User: The target is a glyoxalase-like domain protein from Alphaproteobacteria: MLKGAVLYAKSLENLTQFYLQIGGQITDERKGEFSAITNRGSELIILQAPSEIASQIVINDPPAIRSATPLKLILETSSIEDTLHEILKFGGRPVPGAKLWKFRQYLVQDIVDPEGNVVQLWQSE

The starting nanobody, numbered sequentially along its chain: QVQLVESGGALVQPGGSLRLSCAASGFTSPIEVLRWYRQAPGKEREWVAGMFAENGITSYEDSVKGRFTISRDDARNTVYLQMNSLKPEDTAVYYCNVLSDGNYWGQGTQVTVSS

Predicted complex (target, then binder):
């Protein structure tokens, strides 16, 4: 059973705030080090990248989309539309050209977080 | 060169309406996000409204919901902010903001709501 995922952040605070605003809940944290966030039972661990590594990470404005990563986090939401309204305020956006599509019993929307990571929003039909 | 030019700011009475315009030019990459911000004297700049260009989904700051409407005219490459039922607390410099291959800002237009 997959327990969760680890996401390294250039800015722990910015990524944590983003995921909280789109339906995540903090279950544990240590300031400046990590946030543990749940979404429907699975856990996303956001880790502050060590300072020597973080200083080498460049987050453009807007963030470059990390489309070559062969992995996408899945976030369950009761409403993709409401979530898209929320991410507008907090520096997220849908992936350009990515349309709402169906997979099994879910509607799926690819979005980009404030550091350019691609994640999928899944809404039960 | 990318340019965003706001216009339409004016002095109006409480309860009045204004339509702000933001003329966008010089973009060579697709526009992804369109936003309006405002900054009142002595306050930080705050987000007011936004729209995703591709799907047209909009969102509004709570205090302006139902009174303000963001819209776009693709033929004129112009973003609008229709402001109705204006209140003195809406007094601010309003800024157009566009996200494309970069994050671009206009110079601002002054809106004053006062008797």
């Amino acid at each position: 059973m997959l327990k969760g995922a680890v996401l390294y952040a250039k800015s722990l605070e910015n990524l944590t705030q983003f995921y909280l605003q789109i339906g995540g809940q903090i279950t544990d944290e240590r300031k400046g080090e990590f946030s543990a966030i749940t979404n429907r039972g699975s856990e996303l661990i956001i880790l502050q990248a060590p300072s020597e590594i973080a200083s080498q990470i460049v987050i453009n404005d807007p963030p470059a989309i990390r489309s070559a990563t062969p992995l996408k986090l899945i976030l369950e939401t009761s409403s993709i539309e409401d979530t898209l309204h929320e991410i507008l305020k907090f520096g997220g956006r849908p992936v350009p050209g990515a349309k709402l599509w169906k997979f099994r019993q879910y509607l799926v929307q690819d979005i980009v977080d404030p550091e350019g990571n691609v994640v999928q929003l899944w809404q039960s039909e | 060169q990318v340019q965003l030019v706001e216009s339409g700011g004016a002095l109006v009475q409480p309860g009045g309406s204004l339509r702000l315009s933001c003329a966008a030019s010089g973009f060579t990459s697709p526009i992804e996000v369109l936003r309006w911000y405002r900054q009142a004297p002595g306050k930080e700049r705050e987000w007011v409204a936004g729209m995703f260009a591709e799907n047209g989904i909009t969102s509004y700051e709570d205090s302006v919901k139902g009174r303000f409407t963001i819209s776009r005219d693709d033929a004129r490459n112009t973003v609008y902010l229709q402001m109705n039922s204006l209140k003195p607390e809406d007094t601010a410099v309003y800024y157009c903001n566009v996200l494309s291959d970069g994050n671009y800002w206009g110079q601002g237009t002054q809106v004053t709501v006062s008797s």

All structures and binding effects here are computational predictions, not experimental measurements.

The binder's G50, in CDR2, only grazes target L88. Is the G50E mutant a better binder than the starting design?

Advisor: No, it is predicted to be far poorer, with no reliable binding pose. Glutamate probably brings too much bulk and charge beside that leucine.

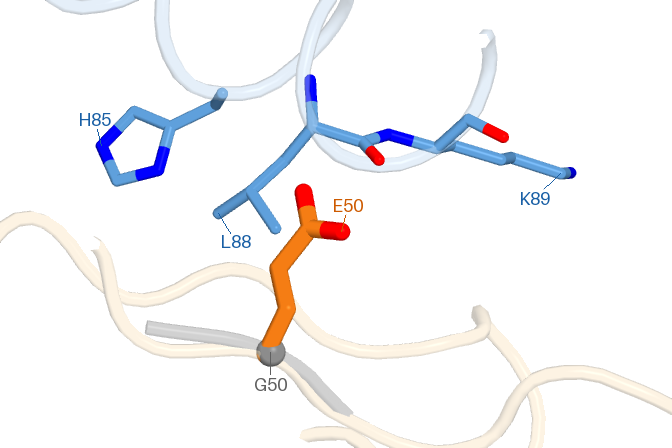
G50E overlaid on the earlier pose, with the old residue gray, the new one orange, and target H85, L88 and K89 blue. Only one of the repeated predictions is pictured each time, with dashes for its possible hydrogen bonds; the description keeps to bonds found in a majority of the models.

User: The binder's F52, in CDR2, rests against target L84, I87, L88, R93 and P94. In CDR3, L99 touches target P62 and N103 hydrogen-bonds to target D61. How does F52L+L99F+N103Y affect recognition?

Advisor: Predicted recognition suffers, and no clear pose emerges. Leucine may cover the largely hydrophobic patch less well than phenylalanine, but any of the three mutations could be responsible.

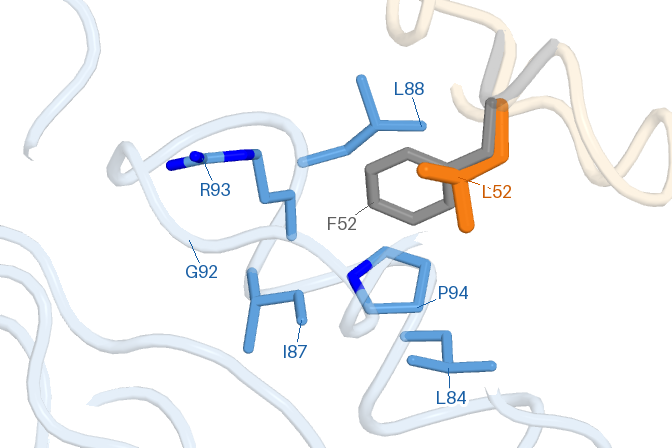
F52L overlaid on the earlier pose, near target L84, I87, L88 and P94.

User: The binder's S59, in CDR2, hydrogen-bonds to the backbone of target H85 and touches H85 and L88. Is S59E harmful or helpful to the complex?

Advisor: Helpful, the predictions say, so it carries forward. E59 hydrogen-bonds to target H85, lies against L88 and K89, and forms a salt bridge with K89. A longer, acidic side chain seems to suit this helix's histidine and lysine.

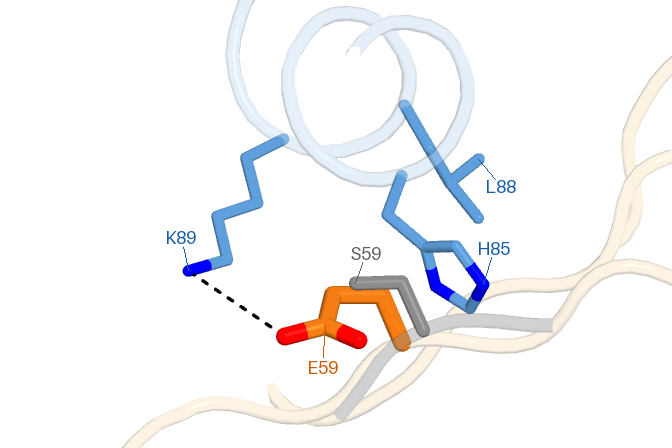
S59E with target H85, L88 and K89.

User: Is F52S, which removes the binder's ring from the patch around target L88 and P94, deleterious to binding?

Advisor: Yes, severely so in the predictions. The mutant has no dependable pose, probably because small, polar serine leaves that patch uncovered.

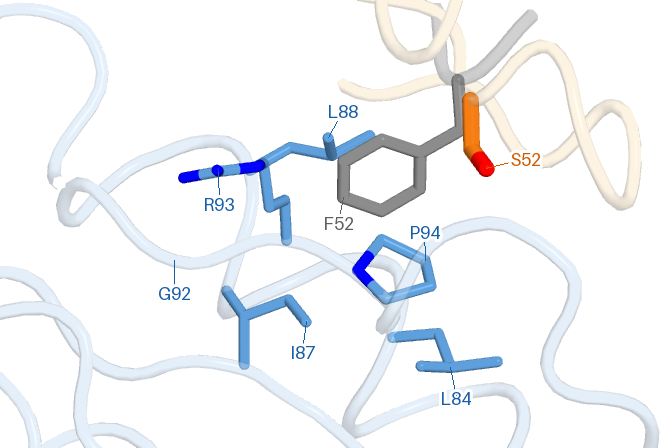
F52S with target L84, I87, L88, R93 and P94.

User: F52L+N103K replaces that same ring and the binder's hydrogen-bond partner for target D61. Does it bind better than the best design so far?

Advisor: No, predicted binding is much poorer, and the pose is uncertain. Lysine could in principle pair with target D61, but nothing shows that here. Both F52L mutants also alter binder position 103, so the effects cannot be separated.

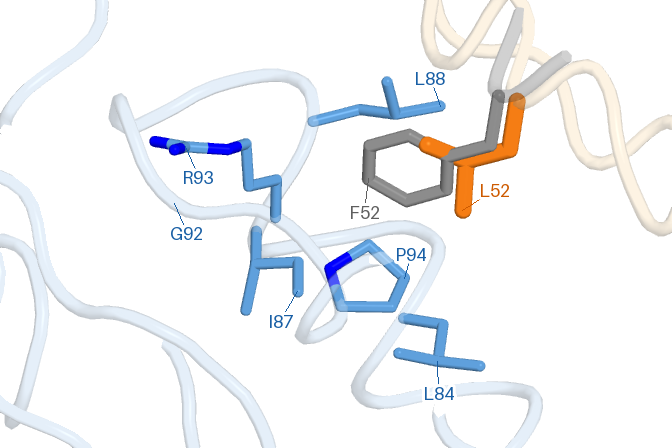
F52L with target I87, L88, G92, R93 and P94.

User: F52Y adds a hydroxyl to the binder's ring where it meets target I87, L88 and P94. What happens to recognition?

Advisor: It is predicted to suffer greatly, with no convincing pose. Being aromatic is apparently not enough: the hydroxyl may lack room or a hydrogen-bond partner.

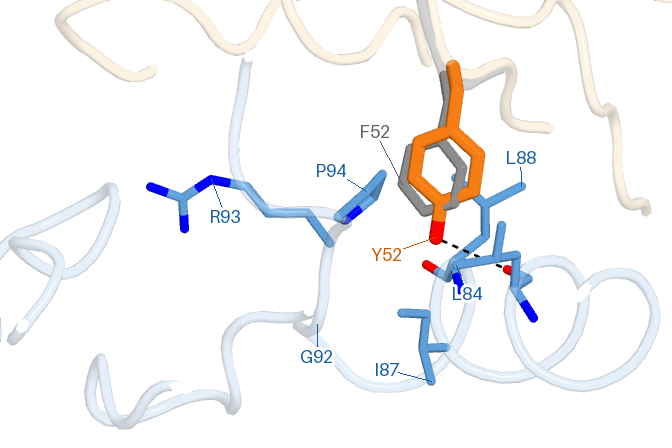
F52Y with target L84, I87, L88, R93 and P94.

User: The binder's E59 hydrogen-bonds to target H85 and pairs with target K89. Does E59Y harm or help the complex?

Advisor: It does great harm to the modelled complex, leaving no trustworthy pose. Tyrosine gives up the negative charge, and its ring may fit poorly against the helix.

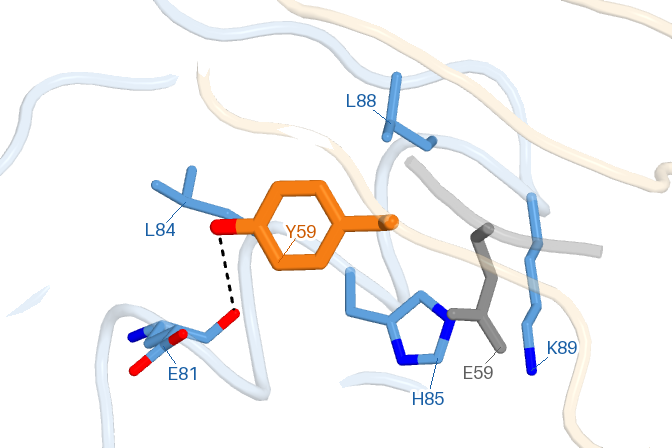
E59Y with target E81, L84, H85, L88 and K89.

User: The binder's N55, in CDR2, just brushes target L84. Is N55I deleterious to binding?

Advisor: No, it is predicted to be advantageous, and it joins S59E in the best design so far. I55 only skims target L84 and P94, while binder F52 loses its packing against L84. A nonpolar residue may suit these neighbours, but the contacts do not really explain the gain.

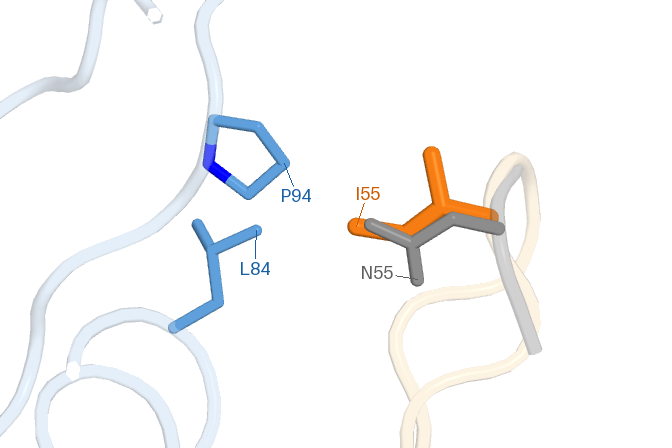
N55I with target L84 and P94.

User: In the binder's CDR2, G50 grazes target L88 and I57 leans on target L84 and H85. Is the G50D+I57V mutant a better binder?

Advisor: No, it is computed to be far poorer and cannot be placed reliably. As with G50E, an acid beside target L88 is a plausible cause, though the shorter valine may also lose packing.

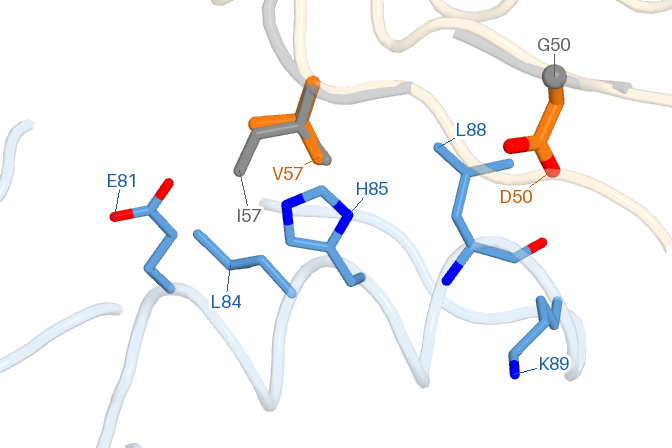
G50D+I57V overlaid on the earlier pose, near target L84, H85 and L88.

User: The binder's F52 covers the patch around target I87, I55 skims target L84 and P94, and E59 hydrogen-bonds to target H85. How does F52Y+I55N+E59S affect recognition?

Advisor: Predicted recognition falls sharply, with no credible pose. The mutant reverses both earlier gains and adds a tyrosine that fares badly alone, so all three mutations may contribute.

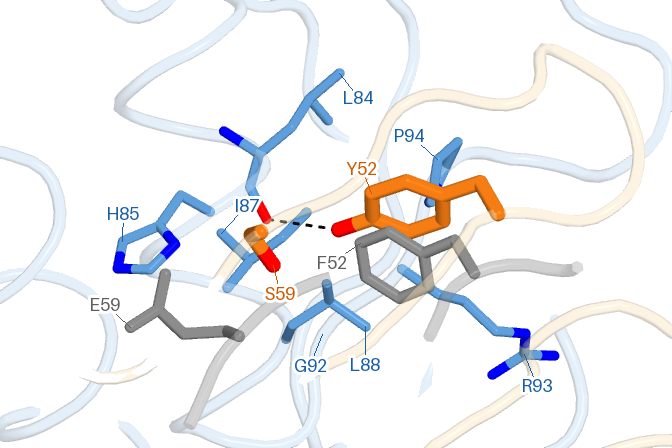
F52Y+E59S with target H85, I87, L88, R93 and P94.

User: The binder's E59 contacts target H85, L88 and K89, while N103 hydrogen-bonds to target D61, including backbone to backbone. Is E59Q+N103H harmful or helpful?

Advisor: Very harmful in the predictions, and the pose is unresolved. Losing the charge near target K89 or disturbing the fit at target D61 could each account for it.

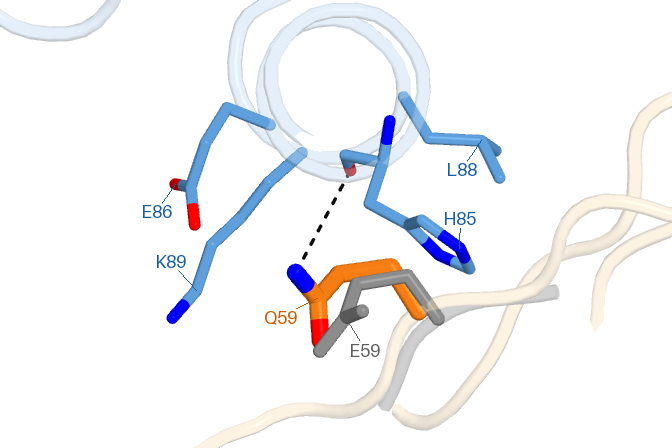
E59Q with target H85, E86, L88 and K89.

User: The binder's T58, in CDR2, hydrogen-bonds through its backbone to target H85, and L99 touches target P62. Is T58I+L99I deleterious to binding?

Advisor: No, the pair is expected to be advantageous, and both are kept. I58 and I99 preserve those contacts, while binder I55 now settles against target L84 and P94. The benefit may be an indirect improvement in seating, which cannot be assigned to either mutation alone.

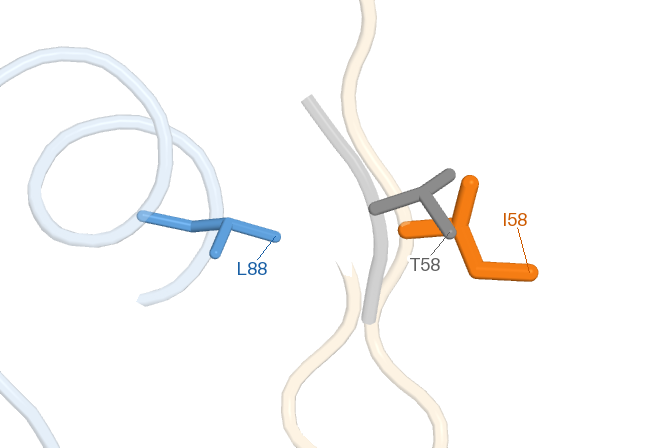
T58I with target L88.

User: The binder's I57 lies against target E81, L84 and H85. In CDR3, D101 brushes target P62 and N103 hydrogen-bonds to target D61. Does I57K+D101E+N103R bind better than the best design so far?

Advisor: No, it is predicted to bind far more poorly, without a well-defined pose. Long, positive side chains may disrupt both the helix packing and the hydrogen bond, and the role of D101E is unclear.

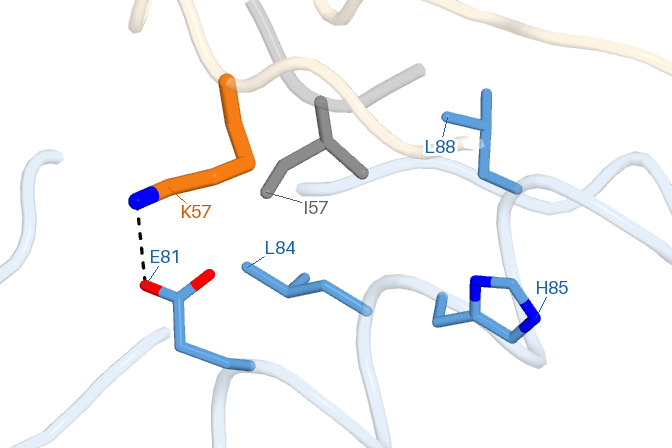
I57K with target E81, L84, H85 and L88.

User: The binder's E54, in CDR2, hydrogen-bonds to the backbone of target G97. Its I55 rests on target L84 and P94, and its N103 on target D61. What does E54Q+I55F+N103Y do to recognition?

Advisor: Modelled recognition suffers badly, and there is no reliable pose to inspect. The two new rings may be too bulky, though no mutation is isolated here.

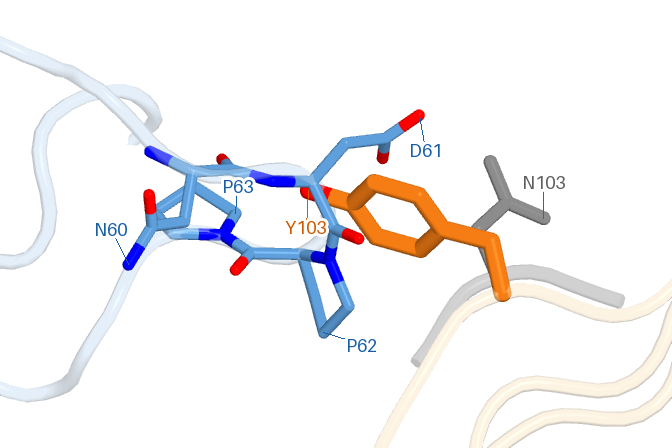
N103Y overlaid on the earlier pose, near target N60, D61, P62 and P63.

User: The binder's G50 lightly touches target L88, and F52 spans target I87, L88, R93 and P94. Does G50R+F52E harm or help the complex?

Advisor: It is predicted to harm it severely, with no settled pose. Two charged side chains probably make a poor match for this mostly nonpolar surface, even with target R93 nearby.

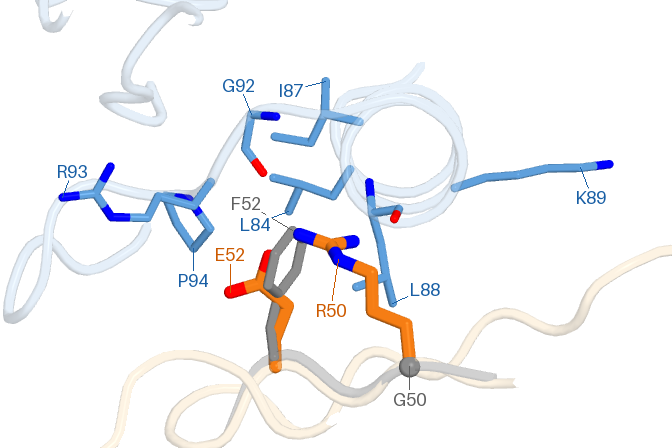
G50R+F52E overlaid on the earlier pose, near target I87, L88, R93 and P94.

User: The binder's I55 sits against target L84 and P94, and N103 hydrogen-bonds to target D61. Is I55S+N103R deleterious to binding?

Advisor: Yes, the predicted loss is large. R103 forms a salt bridge with target D61, but S55 makes no lasting contact. Either the new ion pair cannot repay the lost packing, or arginine is itself a poorer fit.

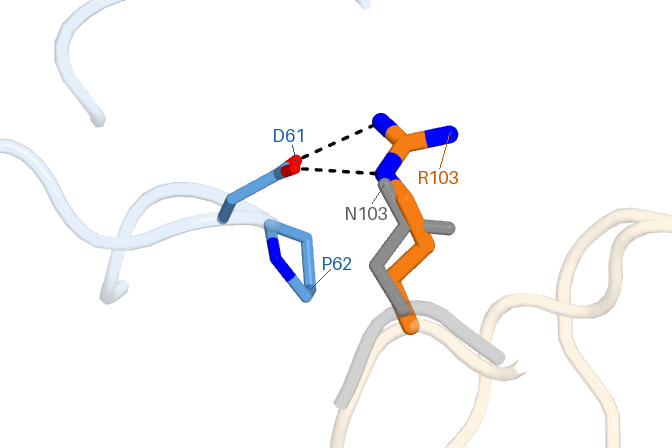
N103R with target D61 and P62.

User: The binder's E32, in CDR1, forms a salt bridge with target R93 and touches target P96. Its I58 backbone hydrogen-bonds to target H85, and its I99 meets target P62. Is the E32D+I58Y+I99V mutant a better binder?

Advisor: Yes, it is predicted to bind better, and all three carry forward. D32 and Y58 have no persistent target contacts, while V99 touches target P62 and R93. The binder's unchanged R35 now hydrogen-bonds to the backbones of target I87 and L88 and rests against L88. Shorter side chains at 32 and 99 may let the binder reseat, but individual contributions are unknown.

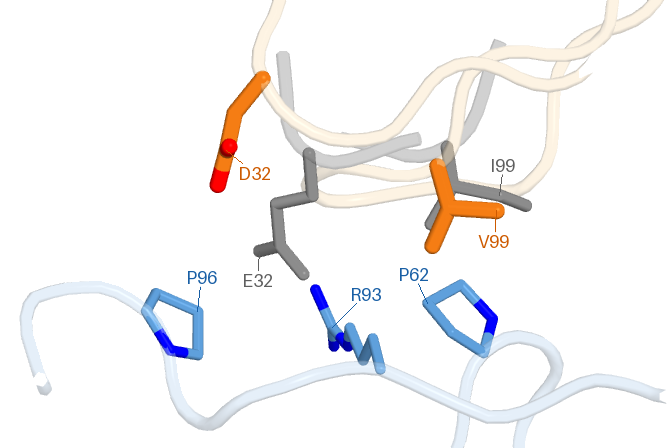
E32D+I99V with target P62, R93 and P96.

User: Which design is best overall?

Advisor: The one carrying E32D+N55I+T58Y+S59E+L99V, which has a confidently modelled interface and is predicted to bind far better than the start: QVQLVESGGALVQPGGSLRLSCAASGFTSPIDVLRWYRQAPGKEREWVAGMFAEIGIYEYEDSVKGRFTISRDDARNTVYLQMNSLKPEDTAVYYCNVVSDGNYWGQGTQVTVSS

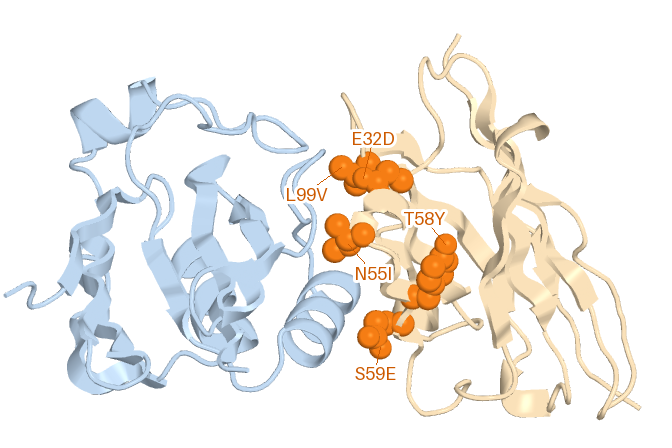
The final complex, with the target pale blue, the binder pale orange, and side chains that differ from the start as orange spheres.

User: What does this target want from a binder?

Advisor: The predictions favor a hydrophobic CDR2 centred on F52, which covers target L84, I87, L88, R93 and P94. Isoleucines at binder positions 55 and 57 flank target L84, and framework W47 meets target L88 and K89. At binder position 59 they favor glutamate over serine or tyrosine, although in the final model it only rests against target H85, without its earlier salt bridge.

Around that core, binder R35 and E54 hydrogen-bond to the target's backbone, small nonpolar V33 and V99 lie against target R93, and the binder's S100 backbone hydrogen-bonds to that arginine. Binder N103 hydrogen-bonds to target D61. Every mutant replacing it fares worse, though always alongside other mutations.

The predictions argue against charged residues at binder position 50, serine or even tyrosine at 52, and giving up hydrophobic packing for a salt bridge.